# Tuning a minibinder against a transport-associated OB domain

The target is a transport-associated OB type 2 domain-containing protein from a Planctomycetota bacterium.

Target sequence: MNQTQTSTGDSSAPASAALAAGRIAEIGDGSVVLAIPGTDYRLRLGLAAGARAPAVGAKALGRIRLVARRIDPAPSGGRYIEPVEGPPRRVQGRVRAIDEVNNEIVVHAGVPVCARVGDARQRAGQFAPDQIVSFDVERGAVFEPA

Starting binder: MSVREWLREKRRERGEEGPISLEDLFEAVEYAMRKYGGREGMTLEEAAERFKWSLMDDASKEDLDKAVEYYRRKAQ

This is the structural model for those sequences.
């Protein structure tokens, strides 16, 4: 294996680029709906442990954390989260960052999501920045306020 | 300093009141691009979205989009 010291497997976007910037549209029992400006997304997300929801109508900055099932290269370049309203169930987007230590990738699909690689046959390091990927999302996506 | 705070300070220094003007937004988008694009390393698309989010309660979507378009043309 060629040992290239100037080329690392840690392709990190700035920490701020992993933050979703939205507005609290609703507060539920242990959940929020985050509206993403410039999109029709109204994502229902659980609140991370110990987090408090900002008030309805308030701007919010934080990480959308979720677990990806098998992550595949996308056959087309479209970027989206499905459904447009409700808990995220499928994401197709551009890899923005790779965290080999935590086995996570940041994927931008109109909003960044922090996806842990949930398939034991895959590792975050097998993906590349700017790659378009598609995956189903396990239940339980959460919002972690910054 | 947030983009919103930066713009408020600039307007205060000039004694400006009333609605934020398009000229104000042209200044603010340039600051946002230095902050998010330059110092924080965001892409232009990411920085533009953060700029618009920062001022969404202070200016119309239409004016914010115009400011981003102004910056894109200038950067070419």
């Amino acid at each position: 294996m060629n040992q290239t010291q100037t080329s690392t497997g840690d392709s990190s976007a700035p920490a701020s680029a992993a933050l979703a910037a939205g507005r609290i549209a609703e507060i539920g029992d242990g959940s929020v709906v985050l509206a993403i400006p410039g999109t029709d997304y109204r994502l229902r997300l659980g609140l991370a442990a110990g987090a408090r929801a900002p008030a309805v109508g308030a701007k919010a900055l934080g990480r959308i954390r979720l677990v990806a099932r098998r992550i595949d290269p996308a056959p087309s370049g479209g970027r989206y989260i499905e459904p447009v309203e409700g808990p995220p169930r499928r994401v197709q987007g551009r890899v923005r960052a790779i965290d080999e230590v935590n086995n996570e990738i940041v994927v931008h699909a109109g909003v960044p999501v922090c996806a842990r690689v949930g398939d034991a046959r895959q590792r975050a390091g097998q993906f590349a920045p700017d790659q378009i990927v598609s995956f189903d999302v396990e239940r339980g996506a959460v919002f972690e306020p910054a | 300093m947030s983009v919103r705070e930066w713009l408020r300070e600039k307007r205060r220094e000039r004694g400006e009141e009333g609605p934020i003007s398009l000229e104000d937004l042209f200044e603010a988008v340039e600051y946002a691009m230095r902050k998010y694009g330059g110092r924080e390393g965001m892409t232009l698309e990411e920085a533009a979205e953060r700029f618009k989010w920062s001022l969404m309660d202070d200016a119309s979507k239409e004016d914010l989009d115009k400011a981003v378009e102004y910056y894109r043309r200038k950067a070419q």

Every structure and outcome here is a computer prediction of the interface, and none comes from a laboratory measurement.

## Helix 3 and its flanking loops

Problem: The binder's Met56, in the loop after helix 3, rests on target Arg23, Pro37 and Lys59. Its Arg4, in helix 1, grazes that lysine, and its loop residue Arg39 has no steady partner. Does Arg4→Glu/Arg39→Lys/Met56→Ile weaken or strengthen the predicted grip?

Solution: It weakens it greatly, leaving no reliable pose. Isoleucine branches near the backbone and may fit poorly where flexible methionine lies, though the other replacements could also be responsible.

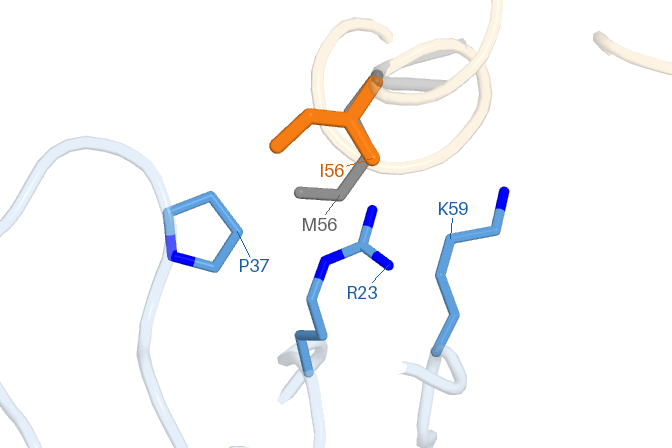
Met56→Ile, overlaid on the earlier pose, near target Arg23, Pro37 and Lys59, with the old side chain gray, the new one orange and target residues blue. Here and below, any dashes link polar atoms that lie close in one sampled model; the text counts only contacts that most of the models share.

Problem: In helix 3, Glu45 forms a salt bridge with target Arg79. Trp53 lies against target Ala21, Gly22, Pro37, Lys59, Ala60 and Leu61, hydrogen-bonding to the Gly22 backbone and, through its own backbone, to Lys59. Should we expect Glu45→Asp/Trp53→Phe to leave binding intact, or change it?

Solution: Change it, much for the worse in the prediction. The binder's placement becomes uncertain. Phenylalanine lacks tryptophan's breadth and ring NH, while aspartate shortens the acid's reach; either could matter.

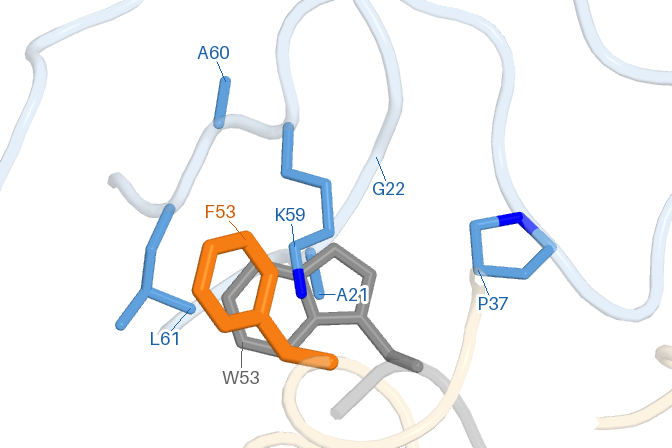
Trp53→Phe among target Ala21, Gly22, Pro37, Lys59, Ala60 and Leu61.

Problem: Also in helix 3, Arg50 hydrogen-bonds to the backbone of target Ser16 and Leu19 and leans on target Leu61, while Ser54's backbone bonds to target Lys59. Is predicted binding better after Arg50→Trp/Ser54→Glu/Met56→Leu, which also alters the methionine on target Pro37?

Solution: No, it is far worse, with no dependable pose. Arginine can donate hydrogen bonds to several backbone carbonyls at once, which tryptophan probably cannot imitate.

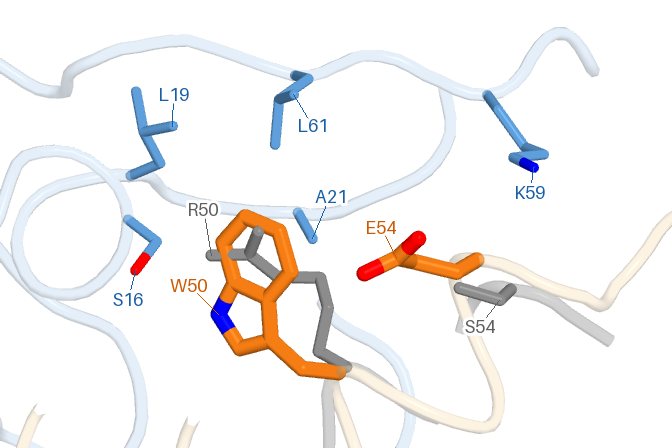
Arg50→Trp/Ser54→Glu with target Ser16, Leu19, Ala21, Lys59 and Leu61.

Problem: Loop residue Gly41 only brushes target Pro14 and Arg96, whereas Met56 sits against target Arg23, Pro37 and Lys59. Does Gly41→Leu/Met56→His loosen or tighten the modelled hold?

Solution: It loosens it sharply, and the complex is unresolved. Glycine allows backbone angles that leucine resists, and histidine puts a rigid, polar ring in place of a pliable chain. Both are plausible costs.

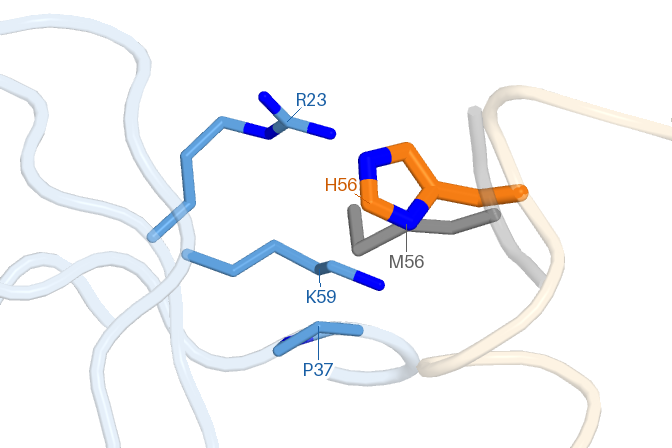
Met56→His, overlaid on the earlier pose, beside target Arg23, Pro37 and Lys59.

Problem: Take the same glycine and methionine, the latter flanked by positively charged target Arg23 and Lys59. Would Gly41→Tyr/Met56→Asp preserve predicted binding, or alter it?

Solution: Alter it, and much for the worse. No convincing pose emerges. Aspartate complements the nearby charges, but methionine may be using the hydrocarbon stems of those side chains. Tyrosine could also strain the loop.

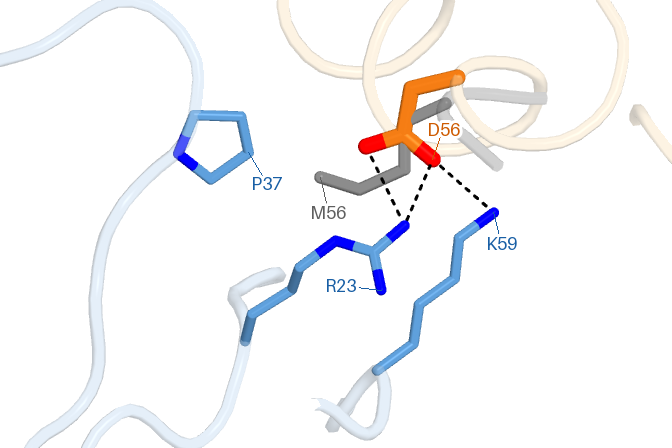
Met56→Asp beside target Arg23, Pro37 and Lys59.

Problem: Return to Arg50, bonded to the target backbone at Ser16 and Leu19, and Met56, lying on target Pro37. Is computed binding better after Arg50→Leu/Met56→Leu, or not?

Solution: It is far worse, and the binder cannot be placed with confidence. Leucine's side chain makes no hydrogen bonds, so the lost arginine is a reasonable suspect, though the methionine goes with it.

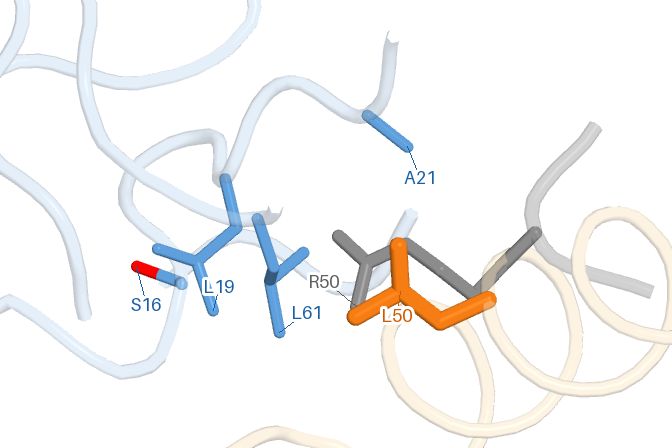
Arg50→Leu near target Ser16, Leu19, Ala21 and Leu61.

Problem: Met42, in the loop before helix 3, covers target Ser16 and Ala17. Glu46, in the helix, lies along target Arg96 and pairs with its charge. Does Met42→Ile/Glu46→Tyr weaken or strengthen the predicted grip?

Solution: It weakens it severely, with no trustworthy pose. Tyrosine cannot supply the salt bridge, and branched isoleucine may cover the target loop poorly.

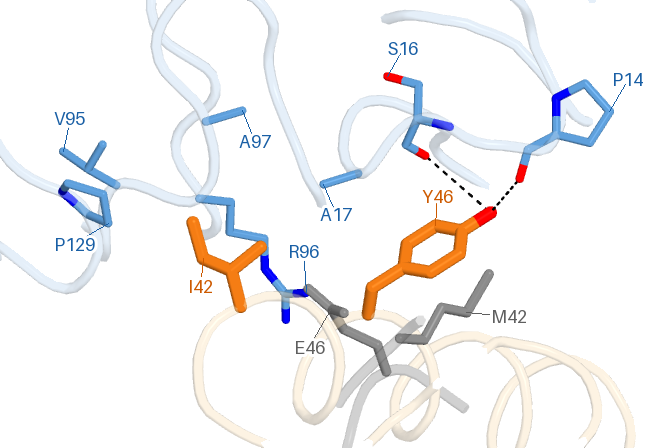
Met42→Ile/Glu46→Tyr near target Pro14, Ser16, Ala17 and Arg96.

Problem: Loop residue Glu40 hydrogen-bonds to target Ser16, and Trp53 spreads between target Gly22, Pro37 and Lys59. Should we expect Glu40→Ala/Trp53→Tyr to leave binding as it is?

Solution: No, predicted binding falls steeply and the pose becomes unreliable. Tyrosine has a hydrogen-bond donor, but on a smaller ring and in a different place. With the phenylalanine candidate, this suggests that tryptophan's shape matters, although neither candidate isolates it.

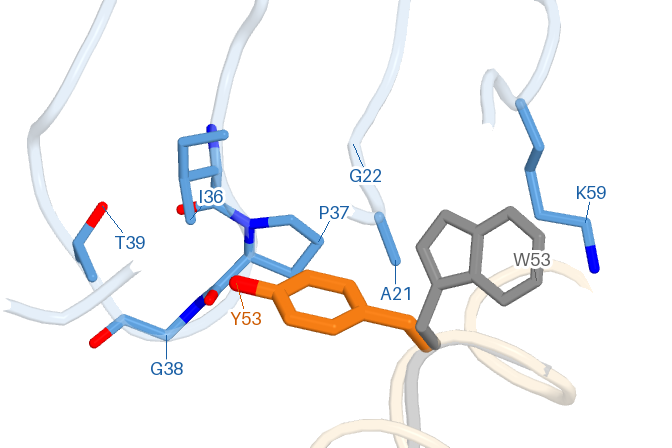
Trp53→Tyr, overlaid on the earlier pose, near target Ala21, Gly22, Pro37 and Lys59.

## The rim and its charged side chains

Problem: Arg4 just reaches target Lys59, and Glu49, in helix 3, just reaches target Pro37. Is predicted binding better after Arg4→Asn/Glu49→Ser?

Solution: No, it is worse, and no firm pose is found. Such faint contacts do not explain the loss. Asparagine and serine favor helices less than the residues they replace, so the cost may lie within the binder.

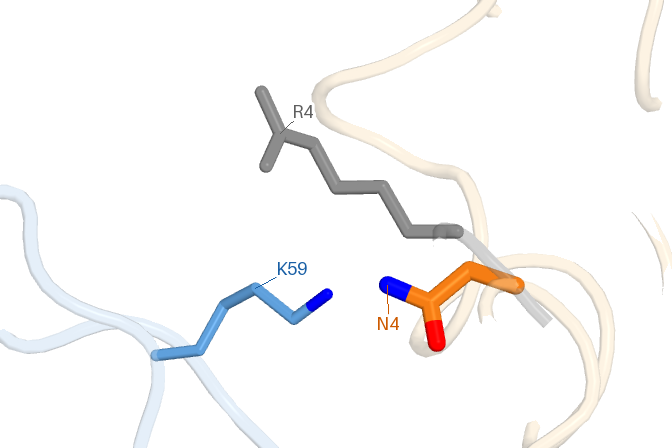
Arg4→Asn near target Lys59.

Problem: Ser54 bonds to target Lys59 through its backbone, and Arg4 skims the same lysine. Does Arg4→Phe/Ser54→Thr loosen or tighten the modelled hold?

Solution: It loosens it greatly, leaving the arrangement uncertain. Threonine could in principle keep a backbone bond, but its extra methyl group may crowd a close approach. Phenylalanine's share is unknown.

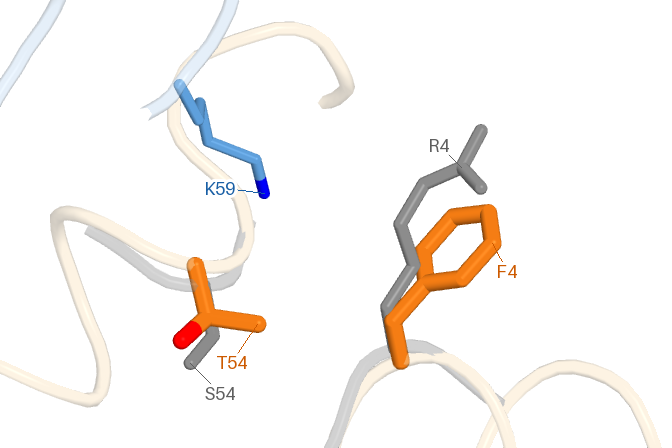
Arg4→Phe/Ser54→Thr, overlaid on the earlier pose, near target Lys59.

Problem: Glu46 pairs with target Arg96, while Glu49 hardly meets target Pro37. Will Glu46→Phe/Glu49→Met preserve predicted binding, or change it?

Solution: Change it, much for the worse, with no credible pose. Both acids become hydrophobic, which probably suits this polar patch badly. As with tyrosine, an aromatic ring at position 46 cannot balance the arginine's charge.

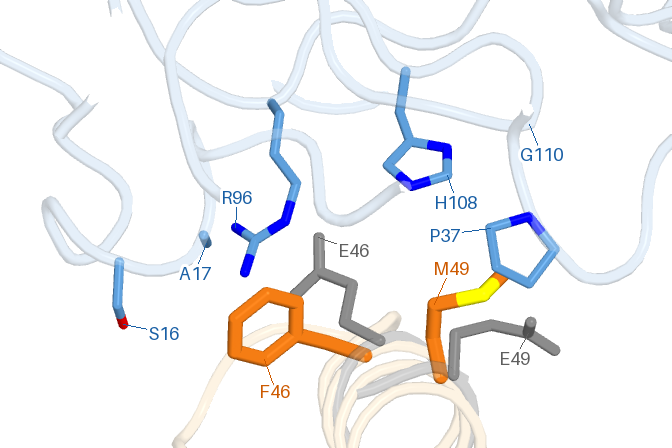
Glu46→Phe/Glu49→Met, overlaid on the earlier pose, near target Ala17, Pro37, Arg96 and His108.

Problem: Glu45 forms a salt bridge with target Arg79, and Asp57, in the loop after helix 3, forms one with target Arg23. Is computed binding better after Glu45→Arg/Asp57→Thr, or not?

Solution: It is far worse, and the binder has no settled position. One acid turns positive and the other neutral, likely exchanging attraction for repulsion at one site and losing it at the other.

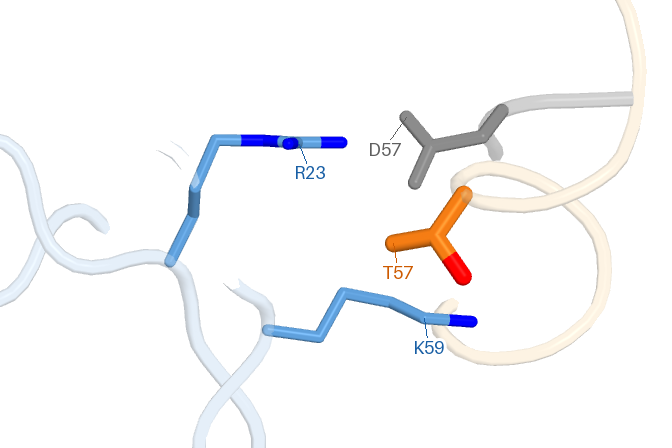
Asp57→Thr, overlaid on the earlier pose, near target Arg23 and Lys59.

## Around target Ser16 and His108

Problem: The best design so far is still the starting one. Its Met42 rests on target Ser16 and Ala17, and its Lys52, in helix 3, has no lasting contact. Does Met42→Phe/Lys52→Arg weaken or strengthen the predicted grip?

Solution: It strengthens it, and both replacements carry forward. Phe42 covers the same residues, Arg52 still has no steady partner, and the unchanged Glu49 gains a hydrogen bond to target His108. A flat ring may lie well against these small loop residues, but the credit cannot be divided.

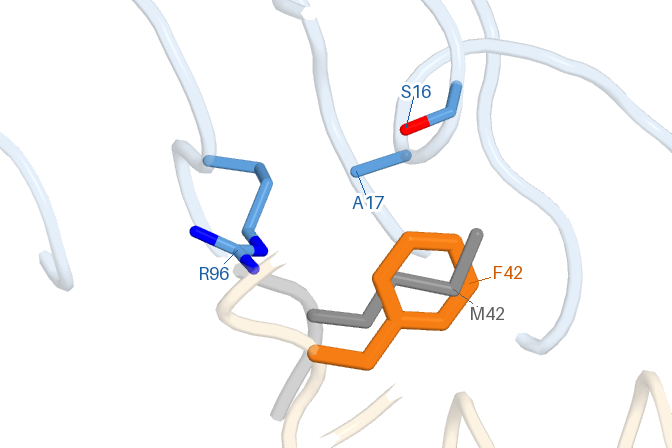
Met42→Phe with target Ser16, Ala17 and Arg96.

Problem: In this new best design, loop residue Thr43 grazes target Arg96, Glu49 bonds to target His108, and Ser54's backbone bonds to target Lys59. Should we expect Thr43→Val/Glu49→Asp/Ser54→Ala to leave binding intact, or change it?

Solution: Change it, for the better in the prediction, so all three are kept. Each new residue retains its predecessor's contact. Phe42 extends onto target Ala15, Glu45 pairs with target Arg96, and Arg52 settles on target Pro37, while hydrogen bonds from Glu40 to target Ser16 and from the Gly41 backbone to target Arg96 disappear. Small, helix-favoring alanine and shorter aspartate may let the helix seat more comfortably.

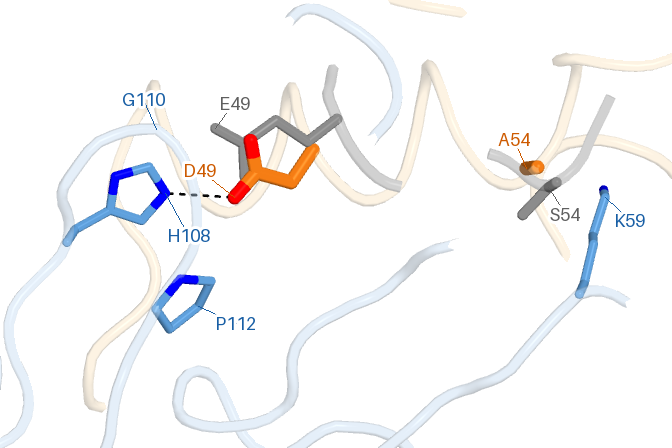
Glu49→Asp/Ser54→Ala with target Lys59, His108, Gly110 and Pro112.

## Helix 4 and the contacts along helix 3

Problem: The binder's Lys61, in helix 4, touches target Gly38, and its loop residue Asp58 has no steady partner. Is predicted binding better after Asp58→Glu/Lys61→Arg?

Solution: No, it is far worse, and neither is kept. Glu58 remains unpartnered, while Arg61 lies on target Gly38 and Thr39, bonds to the Thr39 backbone and forms a salt bridge with target Asp40. Phe42 shifts from target Ala15 to Pro14, and Trp53 loses its bond to target Gly22 and its contact with Ala60. Disturbing the tryptophan may outweigh the gains. Perhaps Asp58 helps shape the loop that follows helix 3.

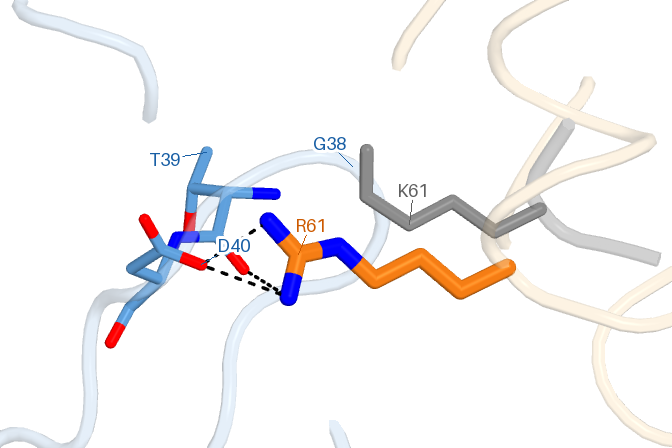
Lys61→Arg with target Gly38, Thr39 and Asp40.

Problem: In the best design so far, Phe42 covers target Ala15, Ser16 and Ala17, Glu45 pairs with target Arg96 and touches His108, and Asp57 pairs with target Arg23. Does Phe42→Leu/Glu45→Gln/Asp57→Ile loosen or tighten the modelled hold?

Solution: It loosens it drastically, with no reliable pose. Neither glutamine nor isoleucine can form a salt bridge, and leucine offers less flat surface than phenylalanine. These costs may add up.

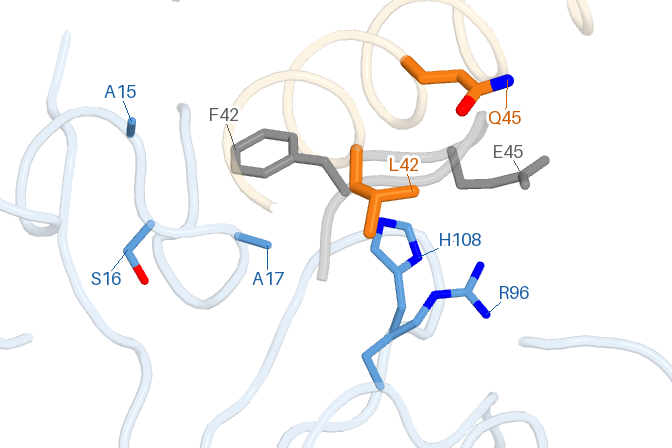
Phe42→Leu/Glu45→Gln, overlaid on the earlier pose, near target Ala15, Ser16, Ala17, Arg96 and His108.

Problem: Arg50 now bonds to the backbone of target Pro14 and Ser16, while Glu45 meets target Arg96. Will Glu45→Asp/Arg50→Lys, which keeps both charges, leave predicted binding intact?

Solution: No, it becomes much worse and the pose is in doubt. Charge alone appears insufficient: aspartate has less reach, and lysine lacks arginine's broad fan of hydrogen-bond donors.

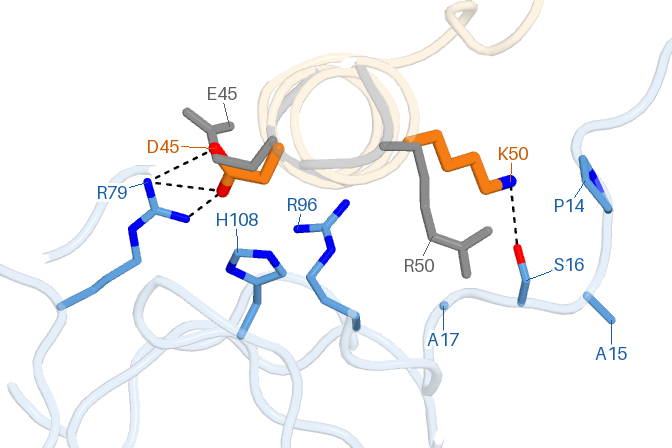
Glu45→Asp/Arg50→Lys near target Pro14, Ser16, Arg79, Arg96 and His108.

Problem: Along helix 3, Glu45 pairs with target Arg96, Arg52 rests on target Pro37, and Leu55 skims target Lys59. Is computed binding better after Glu45→His/Arg52→His/Leu55→Glu, or not?

Solution: It is far worse, and the complex is again unresolved. The histidines remove an acid and shorten the side chain that reaches the proline. Leu55 may also support the binder's own fold.

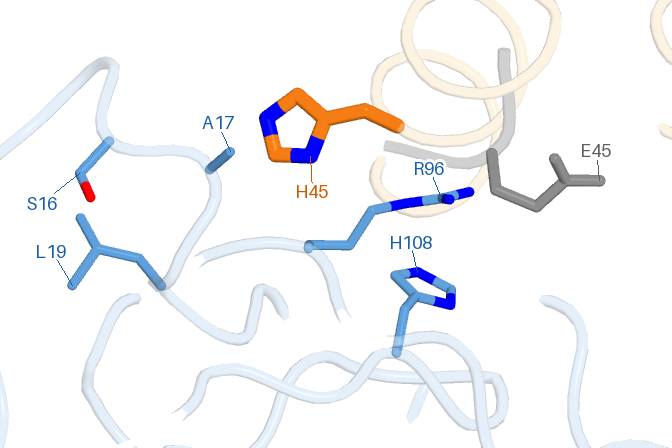
Glu45→His, overlaid on the earlier pose, near target Ser16, Ala17, Leu19, Arg96 and His108.

Problem: The binder's Gly37, in helix 2, makes no steady contact, and its Lys61 touches target Gly38. Does Gly37→Arg/Lys61→Arg weaken or strengthen the predicted grip?

Solution: It strengthens it, and both replacements stay. Arg61 lies against target Gly38 and Thr39, bonds to both backbones and pairs with target Asp40. Glu46 gains contact with target Ala17, while Arg37 has no steady partner. Since Arg61 also appears in the much poorer candidate with Glu58, its value seems to depend on its company. Glu58 may have caused that loss, or Arg37 may help here by steadying helix 2.

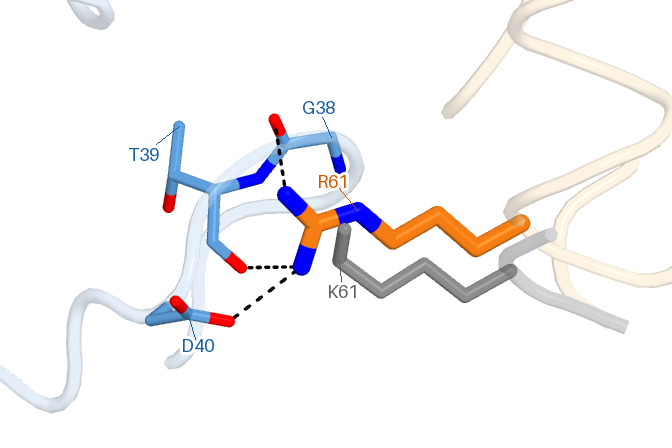
Lys61→Arg with target Gly38, Thr39 and Asp40.

## What the target wants

That candidate is the best overall, with a confidently predicted interface and far better computed binding than the start. It carries Gly37→Arg/Met42→Phe/Thr43→Val/Glu49→Asp/Lys52→Arg/Ser54→Ala/Lys61→Arg.

Final binder: MSVREWLREKRRERGEEGPISLEDLFEAVEYAMRKYRGREGFVLEEAADRFRWALMDDASREDLDKAVEYYRRKAQ

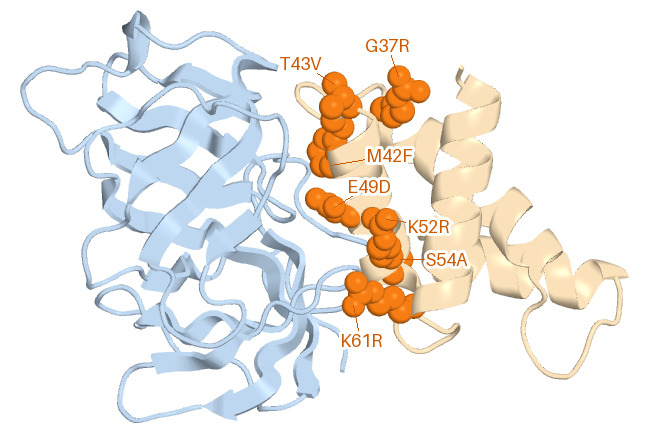
The whole final complex, with the target pale blue, the binder pale orange and side chains that differ from the start as orange spheres.

The predictions favor an interface centered on helix 3, though no replacement is tested alone. Trp53 supplies a broad ring and a hydrogen bond where the target's strands meet Pro37. Beside it, they favor a small Ala54, a flexible Met56 and a long Arg52. The target loop from Pro14 to Ala17 suits the flat ring of Phe42 and the backbone-directed hydrogen bonds of Arg50.

Around this center, the predictions favor matched polar partners: Glu45 for target Arg79 and Arg96, Glu46 for target Arg96, Asp49 for target His108, and Asp57 for target Arg23. Arg61 complements the target's Gly38–Asp40 loop, provided that Trp53 stays seated.

They argue against shrinking the tryptophan, removing those acids, putting bulky side chains at binder positions 41 or 54, and replacing Arg50 or Met56. Even mild-looking exchanges, such as aspartate at 45, lysine at 50 or glutamate at 58, appear only in candidates predicted to bind much worse.